User: Which surface of the target, a UPF0033 domain-containing protein from Alphaproteobacteria, does this nanobody cover? Both chains are numbered sequentially, without antibody numbering.

Target: MKKSDFTGLKCPLPVLKAKRVIKKMKQGESHQFLSDDPGSPIDFSHLCEVENLELNFVKTNGIFLFNIRKR

Starting nanobody: DVQLVESGGGLVQPGGSLRLSCAASGRTFSTSIMGWFRQAPGKAREFVVAINRFNMTLDAVSLEGRFTISRDNAKNTVYLQINSLRPEDTAVYYCASFPQSGRILPLDEDNVDYWGQGTLVTVSS

Modelled complex:
Amino acid sequence: MKKSDFTGLKCPLPVLKAKRVIKKMKQGESHQFLSDDPGSPIDFSHLCEVENLELNFVKTNGIFLFNIRKR
Amino acid sequence: DVQLVESGGGLVQPGGSLRLSCAASGRTFSTSIMGWFRQAPGKAREFVVAINRFNMTLDAVSLEGRFTISRDNAKNTVYLQINSLRPEDTAVYYCASFPQSGRILPLDEDNVDYWGQGTLVTVSS
Repeated sequence: MKKSDFTGLKCPLPVLKAKRVIKKMKQGESHQFLSDDPGSPIDFSHLCEVENLELNFVKTNGIFLFNIRKR
Repeated sequence: DVQLVESGGGLVQPGGSLRLSCAASGRTFSTSIMGWFRQAPGKAREFVVAINRFNMTLDAVSLEGRFTISRDNAKNTVYLQINSLRPEDTAVYYCASFPQSGRILPLDEDNVDYWGQGTLVTVSS
């Protein structure tokens, strides 16, 4: 699974950069995004709701890991 | 409701490997997010790894990739492969299932839907 590390970036940059990556993804493709910005859970959840994307995430060691799949 | 039964725990030597199994029964297993947590003596229970219905995995960074989750939907079973075992991996390992995806919630202890009873892994010094 491909990964993008957006740690160190602040809202709204992680979700904006993720949106560009997601636009290039094919149906059924998955991608992991890393962020340490406290606003990312809200931003990524909103993005995935609007774009009808599958999202799972966890916070571990101060880092959010977002797994996103294009339906 | 879902019942989760772990097995495969036991005594192993440092540097060894162990495979844990979690047999699920009840509701539809194949669409559930499944995971493993562990609780070392005197410590809080901590997230280890999770897998969703698309086989996308999330693992705790501190475990350095030594823990691999997999699932077999035909057998309603989740596996945890633990490699390069260290004495600090000694813990009770718990299988967990998370609510299905109507809400987007973090995969932490507070959002677990069902817990197994736990299986003890002891790594001898």

Reply: It covers the target's strand from Glu54 to Val58, neighboring strands bearing Ser30, Leu65, Asn67 and Arg69, and a helix at Ser45, mainly using CDR2 and CDR3. All structures and outcomes here are a model's predictions, plausible but never measured.

User: Is the nanobody a worse binder after Leu58Ile in CDR2?

Reply: No, it is predicted to bind about the same. Isoleucine loses the target's Asn56 but still rests against Phe57, Val58, Leu65 and Asn67, a largely hydrophobic patch that seems to accept either isomer. The starting design remains the incumbent, the best so far.

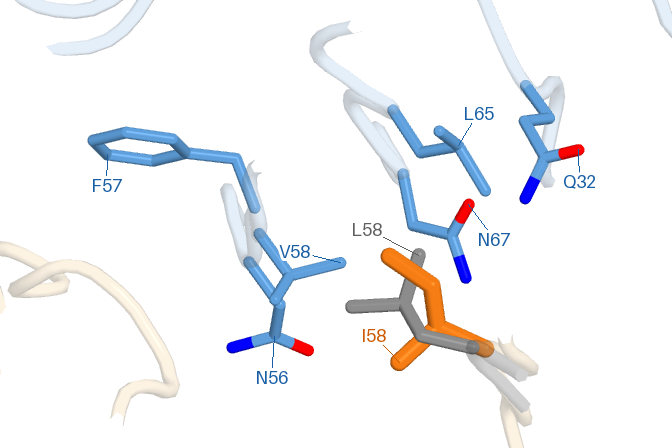
Leu58Ile near the target's Val58, Leu65 and Asn67, with the old side chain gray, the new one orange and target residues blue. Only one of the repeated predictions is pictured each time, with dashes for its possible hydrogen bonds; the text goes by what most predictions agree on, which may be fewer bonds.

User: Does Phe54Tyr in CDR2 weaken binding?

Reply: No, it greatly strengthens predicted binding and becomes the incumbent. Phenylalanine lies against the target's Glu54 and Arg69, tyrosine against Arg69 alone. Meanwhile, the binder's Arg103 gains hydrogen bonds to the backbone of target Cys48 and Leu53. The hydroxyl may suit these charged surroundings, or the benefit may be indirect.

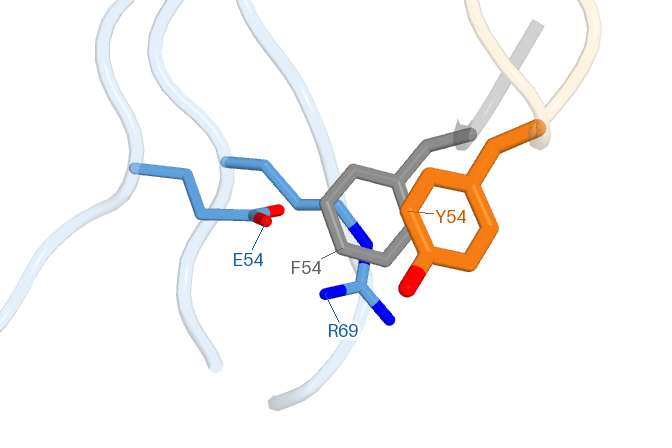
Phe54Tyr beside the target's Glu54 and Arg69.

User: Do Arg103Ser and Leu107Asp in CDR3 tend to improve or spoil binding?

Reply: They spoil it badly in the prediction, leaving no reliable pose. Serine lacks the reach of arginine's hydrogen bonds to target Cys48 and Leu53, while aspartate puts a charge where leucine lay against Asn56. Either could be responsible, and neither is kept.

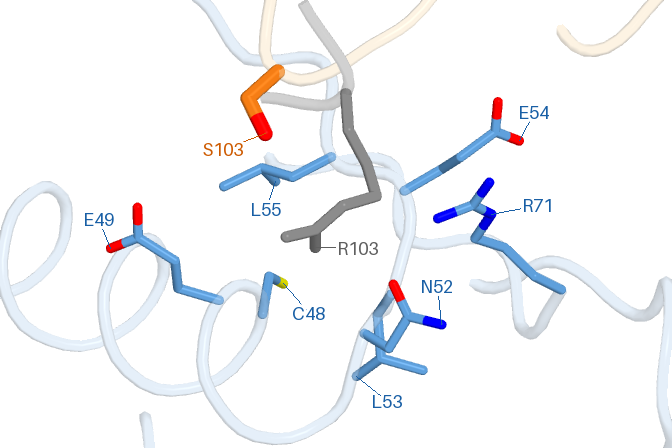
Arg103Ser laid onto the earlier pose, near the target's Cys48, Leu53 and Arg71.

User: Is the variant with Leu58Gly and Ile104Phe worse than the incumbent?

Reply: Yes, it is predicted to be far worse, and the model cannot place it with confidence. Glycine removes the side chain covering target Val58 and Leu65. Phenylalanine may crowd isoleucine's niche among target Ser45, Cys48, Glu49 and Leu55, but the two effects cannot be separated.

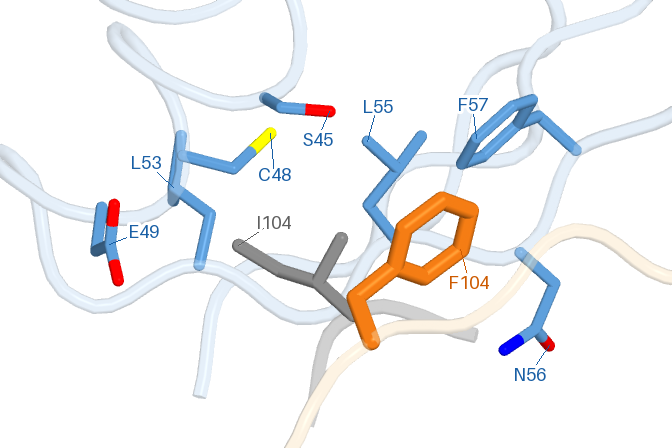
Ile104Phe laid onto the earlier pose, near the target's Ser45, Cys48, Glu49 and Leu55.

User: Does Met56Ser in CDR2 weaken binding?

Reply: Yes, the model says it does. Methionine stretches across the target's Met1, Ser30, Asn67 and Arg69. Serine hydrogen-bonds to Ser30 and Asn67, but that apparently does not repay the lost packing, so methionine stays.

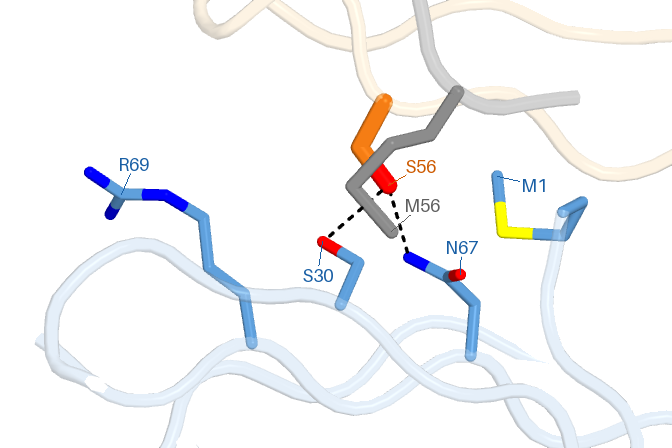
Met56Ser with the target's Met1, Ser30, Asn67 and Arg69.

User: What about Ile104Lys: does it improve or spoil binding?

Reply: It tends to spoil predicted binding. Isoleucine nestles between the target's helix and Leu55, whereas lysine only grazes Ser45, Glu49 and Phe57, forming no salt bridge with the glutamate. Nonpolar filling seems more useful here than charge.

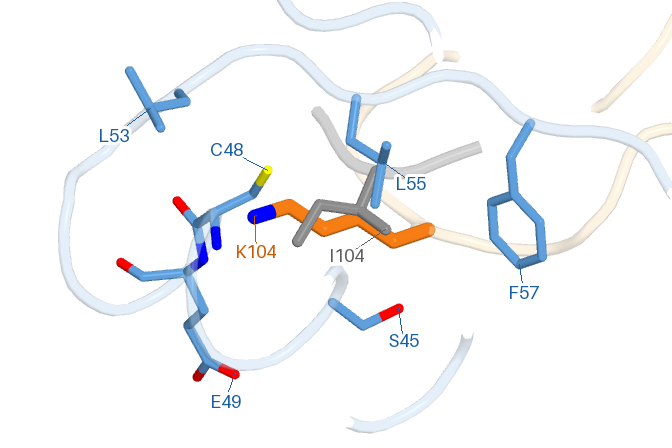
Ile104Lys near the target's Ser45, Glu49, Leu55 and Phe57.

User: Is the binder worse after Leu107Phe?

Reply: Yes, far worse by prediction, with no dependable pose. Leucine touches target Asn56 while its backbone hydrogen-bonds to Phe57. A rigid ring might disturb that pairing, though there is no trustworthy structure to show it.

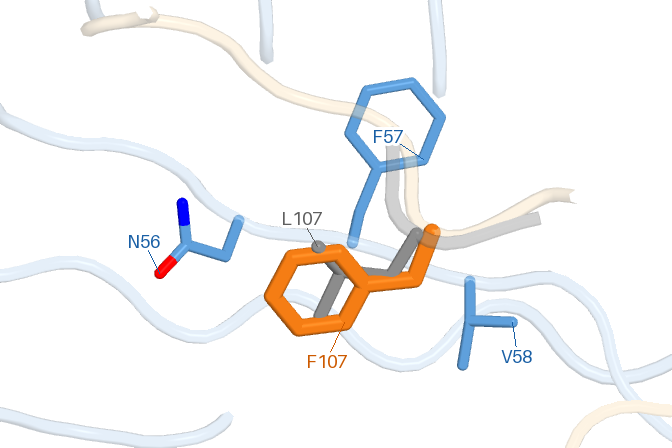
Leu107Phe by the target's Asn56, Phe57 and Val58.

User: Do Tyr54Phe and Ile104Ala together weaken binding?

Reply: Yes, predicted binding falls. Alanine gives up isoleucine's packing and just brushes target Phe57, and the binder's Leu105 loses its backbone bonds to target Leu55 and Phe57. Phenylalanine regains target Glu54 but undoes the earlier favorable substitution, so alanine cannot take all the blame.

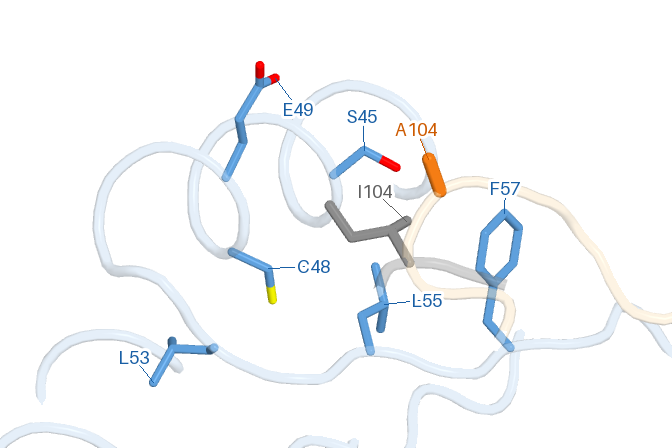
Ile104Ala near the target's Cys48, Leu55 and Phe57.

User: Do Ser101Arg and Leu105Val in CDR3 help or hurt?

Reply: They greatly improve predicted binding, and both enter the incumbent. Neither residue at binder position 101 holds a steady target contact, and valine keeps leucine's backbone bonds to target Leu55 and Phe57. Valine's preference for extended strands could steady that pairing, but neither substitution is tested alone.

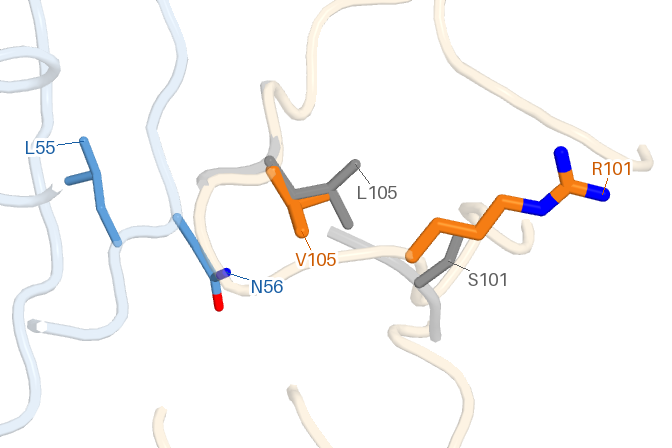
Leu105Val and Ser101Arg, with the target's Leu55 and Asn56.

User: Is the binder worse after Thr57Asn and Ile104Tyr?

Reply: Yes, it is expected to bind far worse. Asparagine preserves threonine's backbone bond to target Asn67, and tyrosine keeps isoleucine's partners while adding Ser45. However, the binder's Arg103 loses its bond to target Cys48. The ring may displace the loop, although asparagine could also contribute.

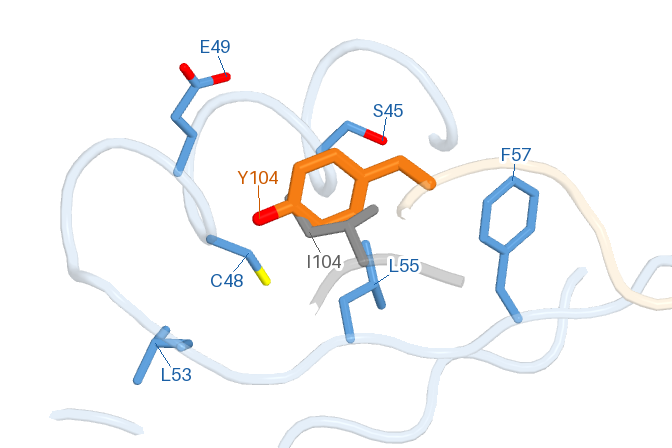
Ile104Tyr among the target's Ser45, Cys48, Glu49 and Leu55.

User: Do Arg101Lys and Val112Ala weaken binding?

Reply: No, predicted binding looks unaffected. Neither CDR3 position touches the target consistently before or after, and lysine preserves the positive charge. The incumbent stands.

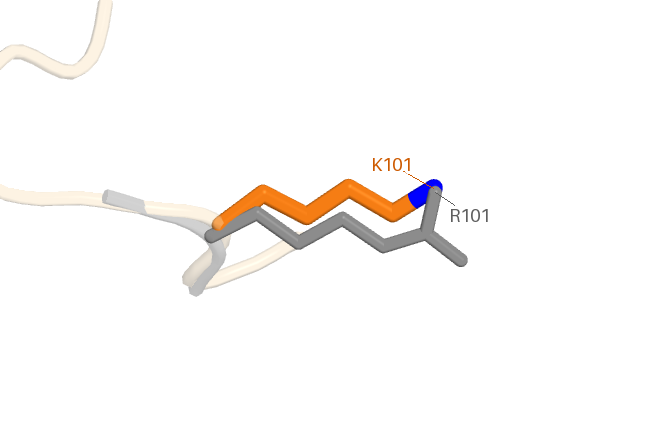
Arg101Lys, with no target residue close enough to draw.

User: Do Leu58His and Val105Ala tend to improve or spoil binding?

Reply: They spoil it severely in the model. Histidine adds hydrogen bonds to target Asn56 and Asn67 but loses leucine's contact with Gln32 and Phe57. Alanine retains valine's backbone bonds, yet favors strands less. A polar ring on a hydrophobic patch, a looser strand, or both could explain the drop.

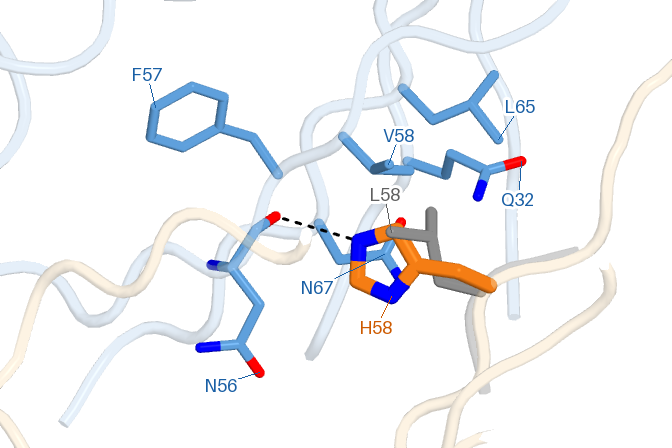
Leu58His near the target's Asn56, Val58, Leu65 and Asn67.

User: Is the binder worse after Asn55Gly in CDR2?

Reply: No, it is predicted to bind about the same. Neither residue has a lasting target contact, so this side chain seems dispensable. With nothing gained, asparagine stays.

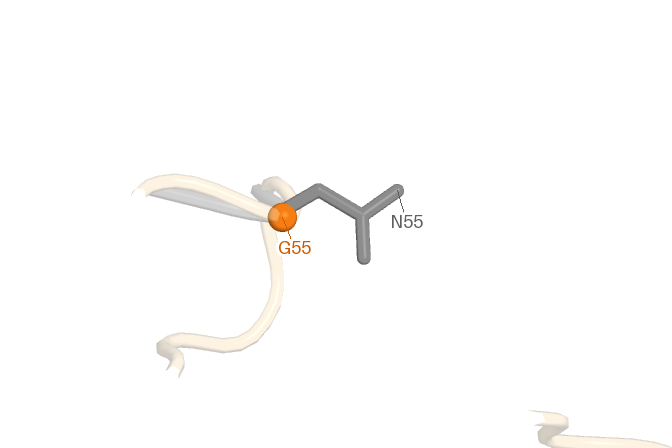
Asn55Gly, with no target residue near enough to show.

User: Does Ile104Val weaken binding?

Reply: No, computed binding is much the same. Valine keeps target Glu49 and Leu55, trading Cys48 for Ser45 and Phe57, although the binder's Arg103 loses two hydrogen bonds. A compact, branched hydrophobe seems sufficient, and the incumbent keeps isoleucine.

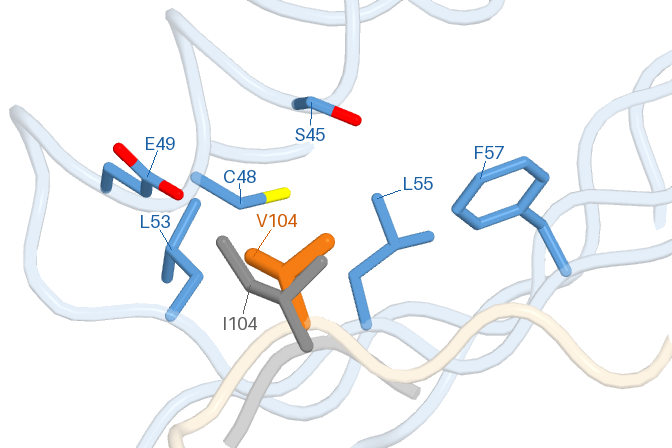
Ile104Val among the target's Ser45, Glu49, Leu55 and Phe57.

User: Does Tyr54Asp improve or spoil binding?

Reply: It seems to do neither in the prediction. Tyrosine's packing gives way to a salt bridge with target Arg69, but aspartate also sits near the negative Glu54 of the target. Attraction and repulsion may offset each other, and tyrosine stays.

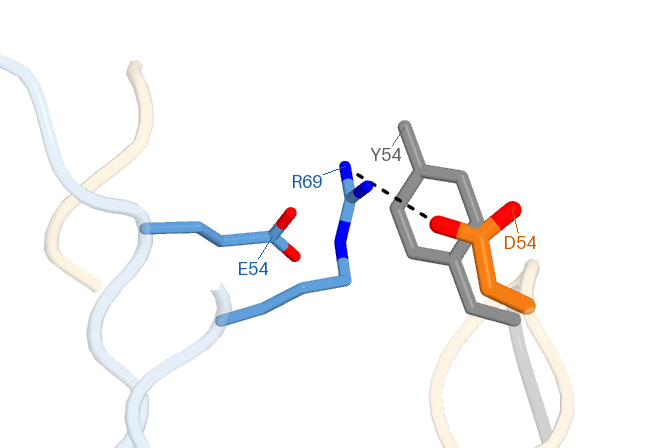
Tyr54Asp with the target's Glu54 and Arg69.

User: Is the binder worse after Asp108Pro in CDR3?

Reply: Yes, it is predicted to bind worse. Aspartate hydrogen-bonds to the backbone of target Lys59, while proline merely skims Val58. Losing that bond probably matters, and proline may also constrain the loop awkwardly.

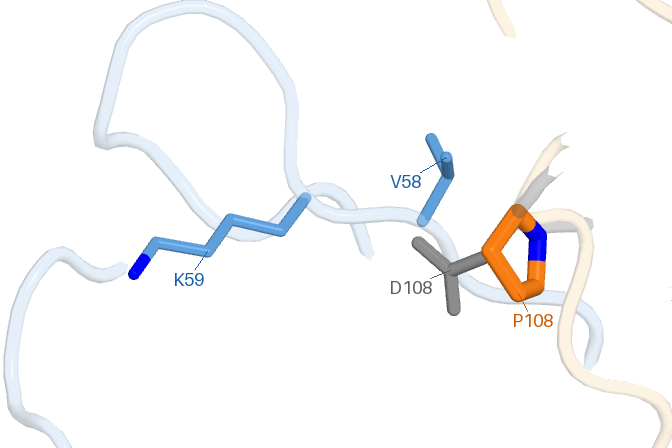
Asp108Pro beside the target's Val58 and Lys59.

User: Does Pro99Arg in CDR3 weaken binding?

Reply: No, it strengthens predicted binding and joins the incumbent. Neither residue steadily touches the target, and the binder's Leu58 even loses target Gln32 and Phe57. The contacts do not explain the gain; a change in loop flexibility is one possibility.

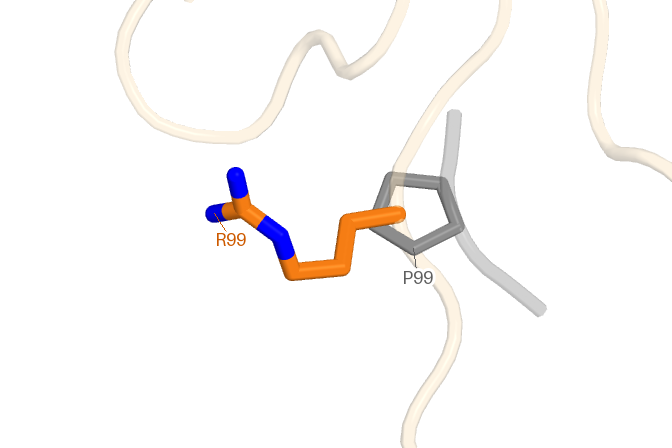
Pro99Arg, with no target residue within drawing range.

User: Does Asn52Gln in CDR2 help or hurt?

Reply: It hurts predicted binding greatly. The binder's asparagine hydrogen-bonds to target Asn56, whereas glutamine, one carbon longer, makes only glancing contact with Glu54 and Asn56. Salt bridges appear elsewhere without rescuing it, suggesting that side-chain length matters here.

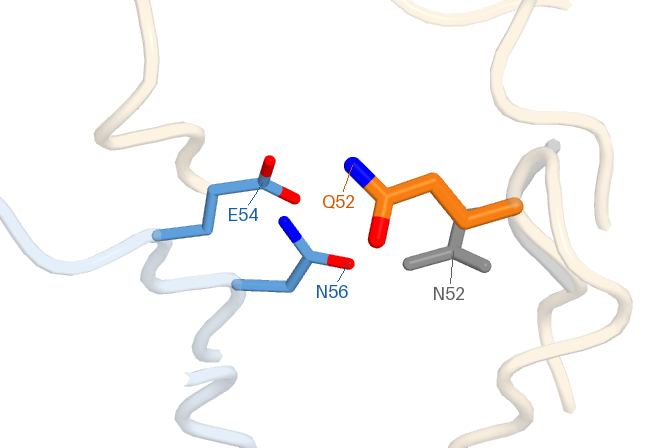
Asn52Gln near the target's Glu54 and Asn56.

User: Is the variant with Tyr54Lys and Arg103Lys worse than the incumbent?

Reply: Yes, far worse in the model. Lys54 brings a positive charge against target Arg69. Lys103 keeps the backbone pairing with target Leu55 but loses arginine's hydrogen bonds to Cys48, Glu49, Asn52 and Leu53, which a single amino group cannot span. Both plausibly contribute, and neither is kept.

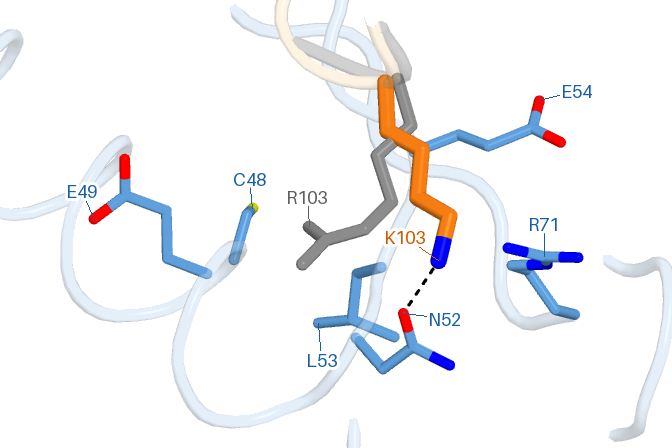
Arg103Lys near the target's Cys48, Glu49, Asn52 and Leu53.

User: Which design comes out best?

Reply: The one carrying Phe54Tyr, Pro99Arg, Ser101Arg and Leu105Val, which has a confidently modelled interface and is predicted to bind far better than the start.

Its sequence: DVQLVESGGGLVQPGGSLRLSCAASGRTFSTSIMGWFRQAPGKAREFVVAINRYNMTLDAVSLEGRFTISRDNAKNTVYLQINSLRPEDTAVYYCASFRQRGRIVPLDEDNVDYWGQGTLVTVSS

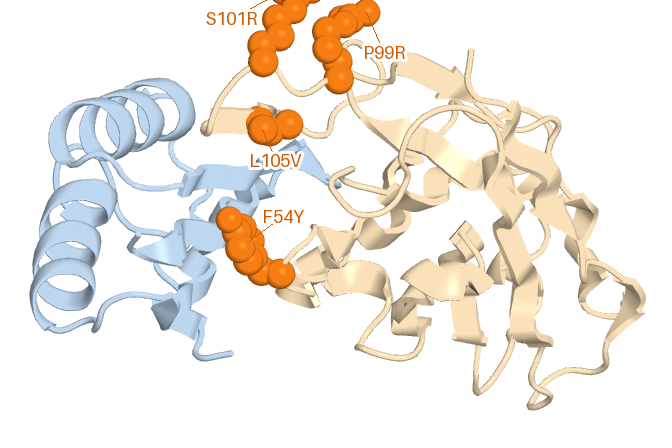
The final complex, with the target pale blue, the binder pale orange and side chains changed from the start as orange spheres.

User: What does this target want from a binder?

Reply: The predictions favor a CDR3 that pairs its backbone with the target's Leu55 and Phe57 through binder positions 103, 105 and 107. Around that pairing, they favor arginine at 103 to reach the end of the target's helix, isoleucine or valine at 104, leucine at 107 and aspartate at 108. Arg99 helps without steady contact, and Val105 and Arg101 help as a pair.

In CDR2, they favor asparagine at 52 for target Asn56, tyrosine or aspartate at 54 facing Arg69, methionine at 56, and leucine or isoleucine at 58 over Leu65.

They disfavor lysine at 104, phenylalanine at 107, proline at 108, glutamine at 52 and serine at 56. Rings or alanine at 104, glycine or histidine at 58, lysine at 54 and replacements for Arg103 also look risky, though each appears only alongside another substitution.